# Substitutions in a nanobody against a peptidase A2 domain

The target, from a Halanaerobiaceae peptidase A2 domain-containing protein: MTFKIQIKDNLPFVQMKVQYKDKEKMLKNVLVDTGSASSILKGELVREIGIKPEPEDILGSVRGVGGSEFVYIKRVDLLSIGDIIVDDFKIDVGEMDYGFDIDAIIGMDFLQKTGAIIDLHNCSISR

The starting nanobody: EVQLVESGGGLVQAGGSLRLSCVASGINSGLNGAAWYRQPPGNERDWVATIIGDGTYYADSVKGRFTVSRDNAKNTLYLQMNSLEPEDTATYYCWDWGRRIWGQGTLVTVSS

The site comprised the target's helical Glu44 and Arg47, a loop from Lys52 to Asp57, and strand residues Leu59, Glu69 to Tyr72, Val93 and Gly94, followed by Glu95. Numbering is sequential along each chain and follows no antibody scheme.

All structures and binding outcomes here were predicted from modelled complexes, not measured. Each variant was made from, and compared with, the reference: the best design so far.

## 1. D54Y

Applied to the starting design, D54Y was predicted to be binding-neutral. In CDR2, Asp54 had only grazed the target's Phe70, whereas tyrosine lay against target Glu69 and made a backbone hydrogen bond with it. Weaker framework contact with target Pro53 may have offset this gain.

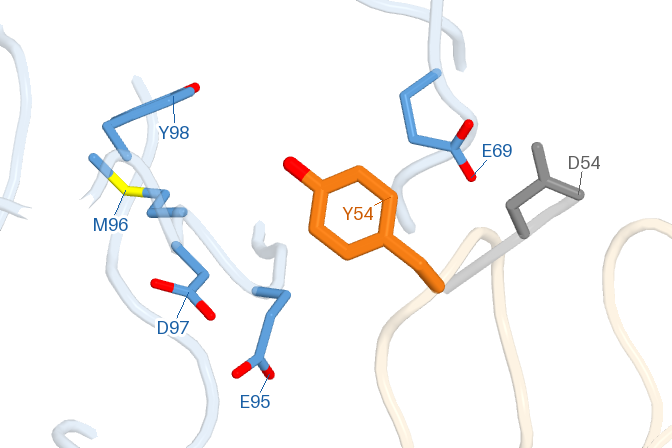
D54Y near target Glu69 and Glu95 to Tyr98, with the old side chain gray, the new one orange and target residues blue. Throughout, dashed lines are the polar contacts of just the one model drawn; the text goes by what most predictions agree on, which may be fewer bonds.

## 2. G33E

G33E was likely a wash. Glycine and glutamate at this CDR1 position both just brushed the target's Leu59, so the added charge found no partner.

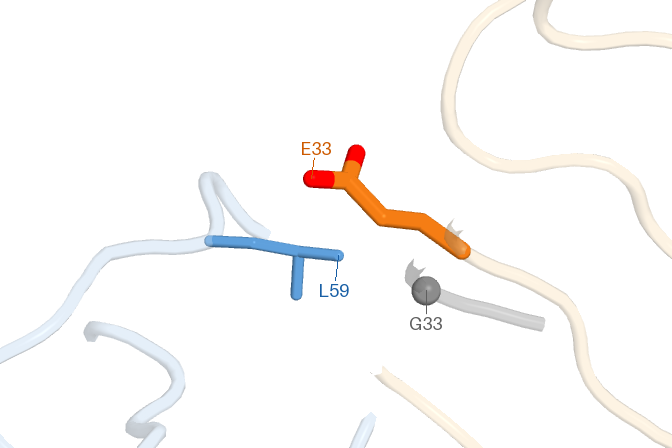
G33E beside target Leu59.

## 3. I52R

For mutant I52R, predicted binding was greatly diminished. Ile52, in CDR2, had rested against the target's Leu59, Phe70 and Tyr72. Arginine lost Tyr72 and gained no salt bridge, suggesting that this hydrophobic patch poorly accommodated a charge.

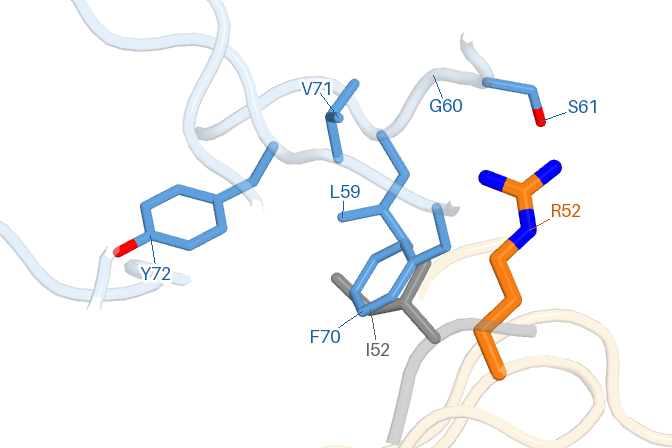
I52R among target Leu59, Phe70 and Tyr72.

## 4. A59S

The binder received A59S, with no change in predicted binding. Ala59, in CDR2, had scarcely reached the target's Arg47, and serine made no lasting contact, as expected of a peripheral position.

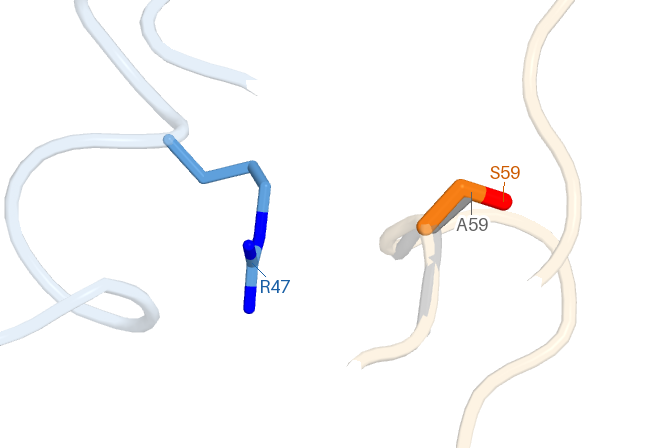
A59S near target Arg47.

## 5. W97Y

With W97Y, computed binding increased, and this variant became the reference. In CDR3, Trp97 had covered the target's Pro53, Glu54, Pro55 and Leu59, hydrogen-bonding to the backbone at Pro55 and Asp57. Tyrosine gave up Pro53, touched Asp57 and bonded to the Glu54 backbone instead. The smaller ring may have fitted the loop better while still offering a hydrogen-bond donor.

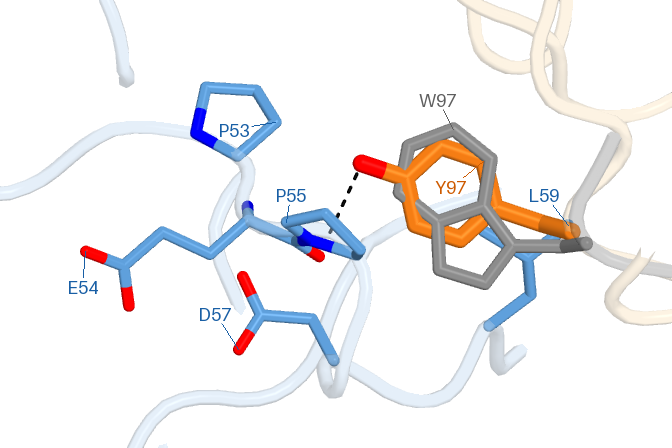
W97Y against target Pro53, Glu54, Pro55, Asp57 and Leu59.

## 6. I52F

The sequence containing I52F was predicted to bind more loosely. Phenylalanine kept the target's Leu59 and Phe70 and reached Gly60, but lost Val71 and Tyr72. Hydrophobicity alone was apparently insufficient, and isoleucine's compact, branched shape probably mattered too.

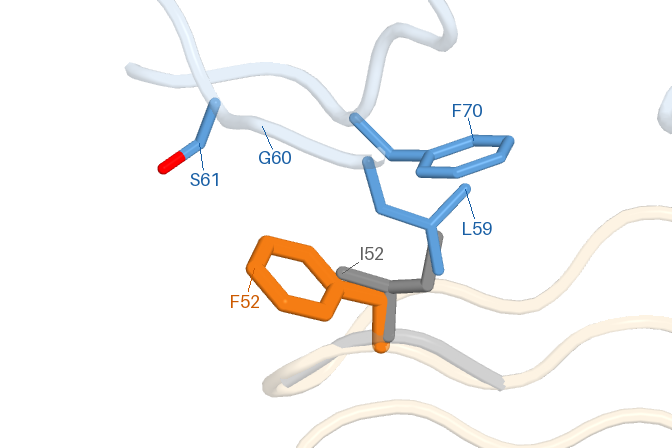
I52F near target Leu59, Gly60 and Phe70, with the old binder laid onto the new pose.

## 7. Y57F

Applied to the reference, Y57F favored binding in the model and was carried forward. Tyr57, in CDR2, had touched the target's Gly43, Pro53 and Tyr72 and hydrogen-bonded to the Glu95 backbone. Phenylalanine lost that bond and settled against Tyr72, Gly94 and Glu95. Binder Tyr37 and Trp95 also gained hydrogen bonds to the target loop's backbone, so removing the hydroxyl perhaps let the whole interface seat better.

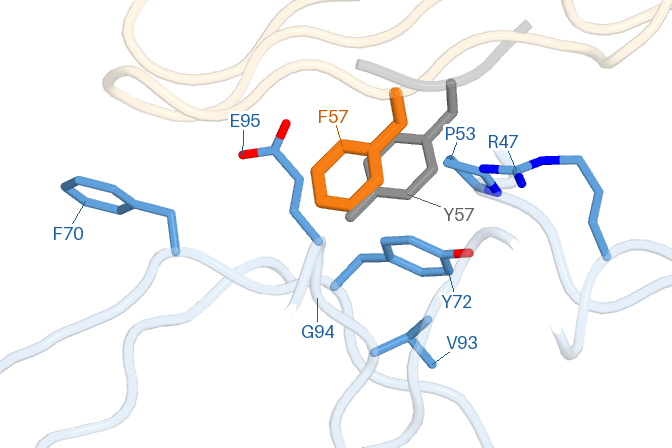
Y57F near target Pro53, Tyr72, Gly94 and Glu95.

## 8. F57V

F57V was likely a setback. Valine retained the target's Glu95 but lost Tyr72 and Gly94, and the salt bridge from binder Lys63 to target Glu44 disappeared. Although nonpolar, valine was probably too short to replace the ring.

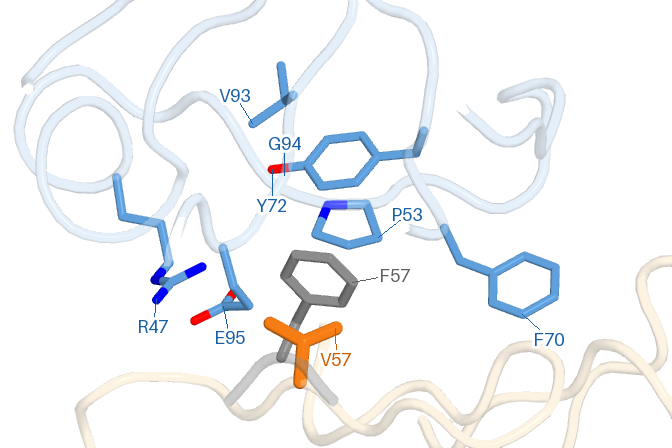
F57V near target Tyr72, Gly94 and Glu95.

## 9. R100K

Mutant R100K preserved predicted binding. In CDR3, Arg100 had hydrogen-bonded to the target backbone at Pro55 and Glu56, while lysine only skimmed Glu56. Those bonds evidently added little, perhaps because water competes well for groups at an interface's edge.

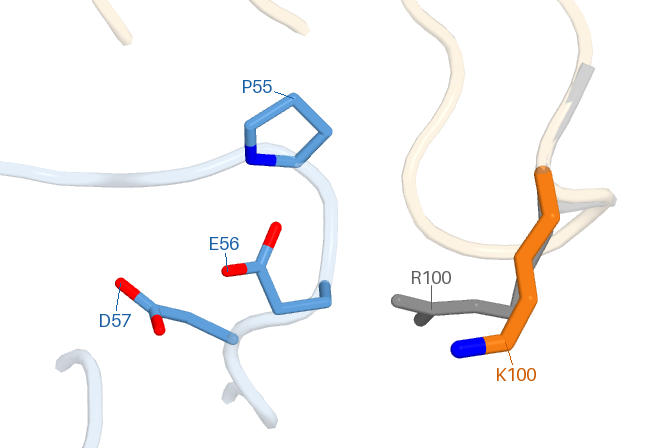
R100K beside target Pro55, Glu56 and Asp57.

## 10. I52R

I52R was made on the reference carrying W97Y/Y57F, and the predicted outcome was a decline. Arginine again touched the target's Leu59 and Phe70 but lost Tyr72. The substitutions elsewhere had apparently not made this patch welcoming to a long, charged side chain.

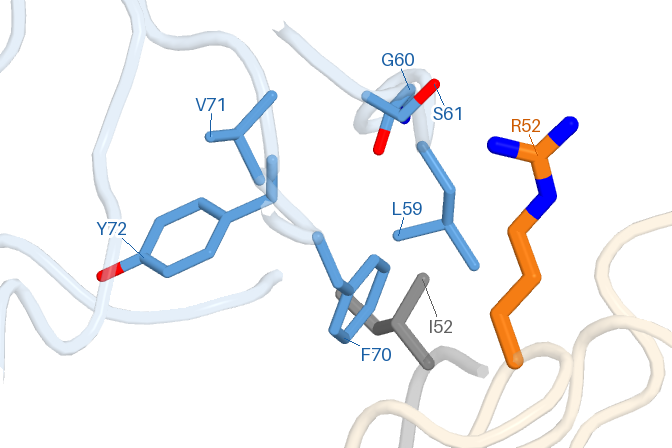
I52R near target Leu59, Phe70, Val71 and Tyr72.

## 11. F57E

With F57E, computed binding decreased sharply. Glutamate formed a salt bridge with the target's Arg47 and a hydrogen bond to the Glu95 backbone, but abandoned the ring's packing against Tyr72 and Gly94. Attractive polar contacts seemingly could not repay the lost surface and the cost of stripping water from a charge.

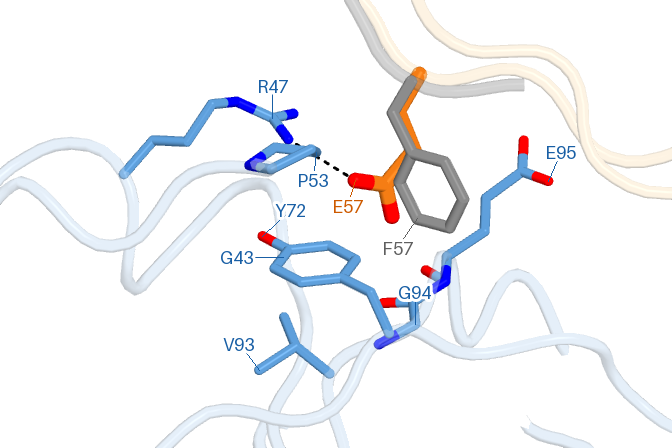
F57E near target Arg47, Tyr72, Gly94 and Glu95.

## 12. Y97D

The sequence containing Y97D was predicted to bind far more loosely. Aspartate kept only the target's Leu59, losing contact with Pro55 and Glu54, including the backbone hydrogen bond. Lost reach was a likely cause, possibly compounded by a negative charge beside an acidic loop.

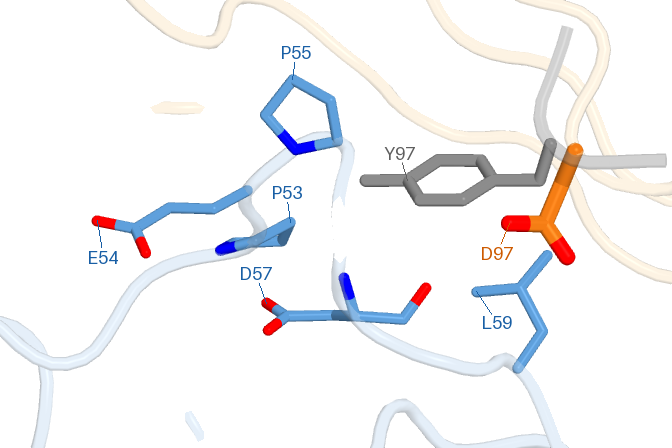
Y97D near target Glu54, Pro55, Asp57 and Leu59.

## 13. G55S

Applied to the reference, G55S was predicted to favor binding, and it was kept. Gly55, in CDR2, had hardly met the target's Glu95. Serine nestled against Phe70 and Glu95 and hydrogen-bonded to the Phe70 backbone. This small polar side chain plausibly anchored CDR2 to the strand, outweighing the lost salt bridge between binder Asp46 and target Lys52.

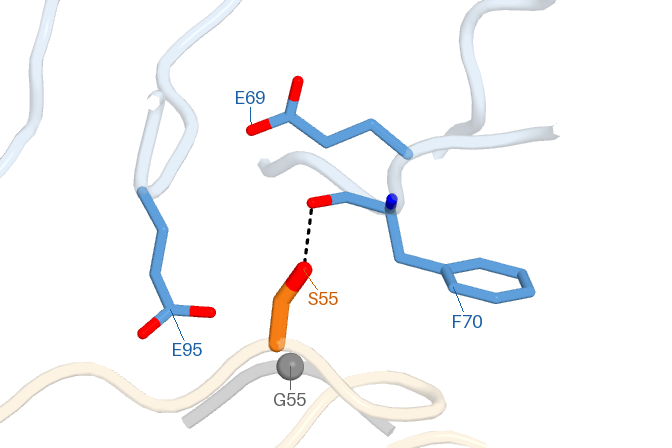
G55S beside target Glu69, Phe70 and Glu95.

## 14. F57K

F57K was likely a major setback. Lysine touched the target's Glu95 without forming a salt bridge and lost Tyr72 and Gly94, while binder Ser55 lost its hydrogen bond to target Phe70. With both charges faring badly, the position appeared to need a ring.

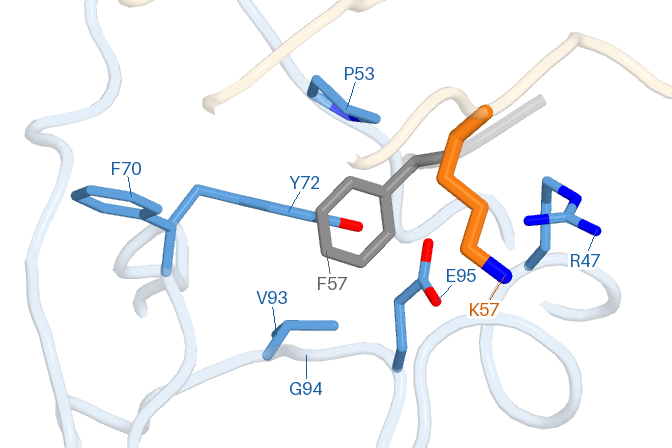
F57K near target Phe70, Tyr72, Gly94 and Glu95.

## 15. T50F

For mutant T50F, predicted binding was diminished. Thr50, in CDR2, had touched only the target's Pro53, and phenylalanine added Leu59 and Tyr72. However, binder Ile52 lost Tyr72, and binder Ser55 let go of target Phe70 and bonded to Glu95. The bulky ring probably displaced well-placed neighbours.

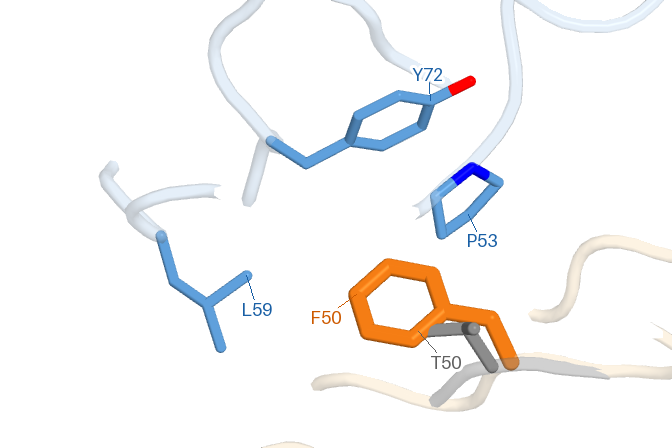
T50F among target Pro53, Leu59 and Tyr72.

## 16. Y58F

The binder received Y58F, and predicted binding was essentially unchanged. Both residues at this CDR2 position made the same backbone hydrogen bond with the target's Arg47, so the hydroxyl appeared dispensable.

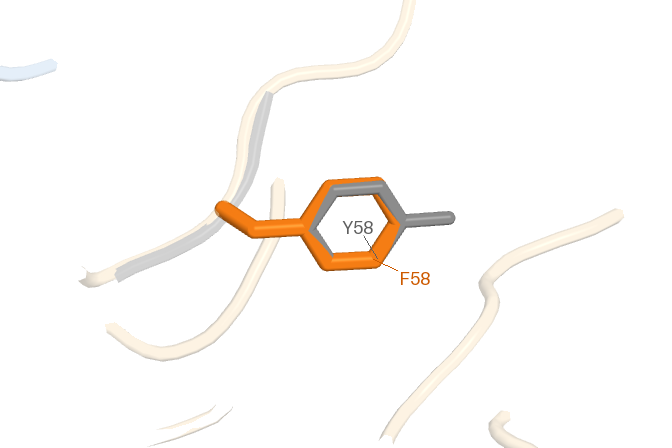
Y58F, with no target residue close enough to be drawn.

## 17. I52R

With I52R on the reference that now included G55S, computed binding fell steeply. Arginine gained a hydrogen bond to the target's Leu59 backbone but once more lost Tyr72. Binder Ser55 also lost its bond to target Phe70, suggesting that the poor fit disturbed the surrounding CDR2.

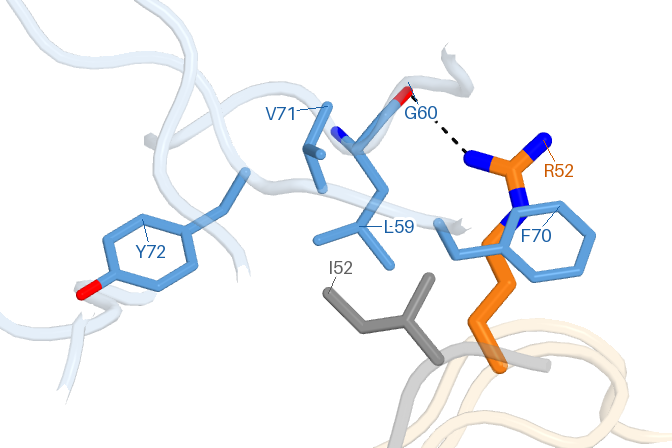
I52R beside target Leu59, Gly60, Phe70 and Tyr72.

## 18. Y97T

The sequence containing Y97T was expected to bind much more loosely. Like aspartate, threonine retained only the target's Leu59, losing Glu54 and Pro55. Because threonine is neutral, the shared deficit was probably the missing ring and its reach, more than charge.

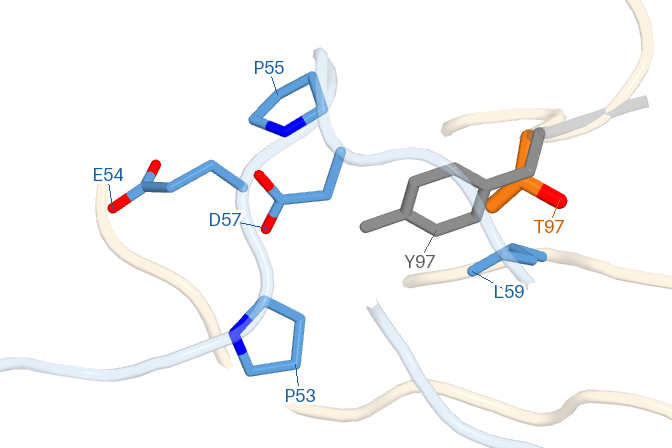
Y97T near target Glu54, Pro55 and Leu59.

## The final design and what the target wants

The best design carried G55S/Y57F/Y97 in place of the original Gly55, Tyr57 and Trp97, through the successive substitutions W97Y, Y57F and G55S. It was predicted to bind far better than the start, with a confidently modelled interface.

Its sequence: EVQLVESGGGLVQAGGSLRLSCVASGINSGLNGAAWYRQPPGNERDWVATIIGDSTFYADSVKGRFTVSRDNAKNTLYLQMNSLEPEDTATYYCWDYGRRIWGQGTLVTVSS

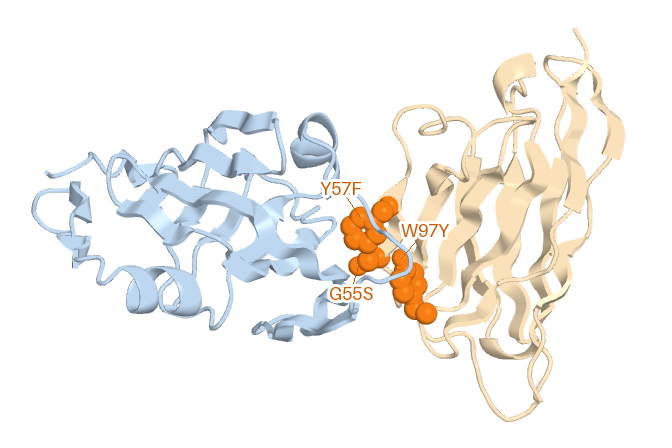
The final complex, with the target pale blue, the binder pale orange and the side chains that differ from the start as orange spheres.

The predictions favored aromatic rings at two binder positions. At 57, phenylalanine did best against the target's Tyr72, Gly94 and Glu95. At 97, tyrosine did best, spanning target Glu54, Pro55 and Leu59 and bonding to the loop's backbone. They also favored branched, hydrophobic Ile52 against the target's Leu59, Phe70 and Tyr72, a small hydrogen-bonding serine at 55, and compact Thr50 over target Pro53.

Binder Tyr37, Trp47, Trp95 and Trp102 also lined the target loop around Pro53 and Pro55, and binder Lys63 paired with target Glu44, but none of these was varied. Binder positions 33, 54, 58, 59 and 100 each tolerated the one substitution tried, without predicted benefit.

The predictions disfavored charges at binder positions 52, 57 and 97, short side chains at 57 and 97, and phenylalanine at 50 or 52. Although the site was rich in acidic residues, the models favored well-fitted nonpolar surface and hydrogen bonds to the target's backbone over added charge.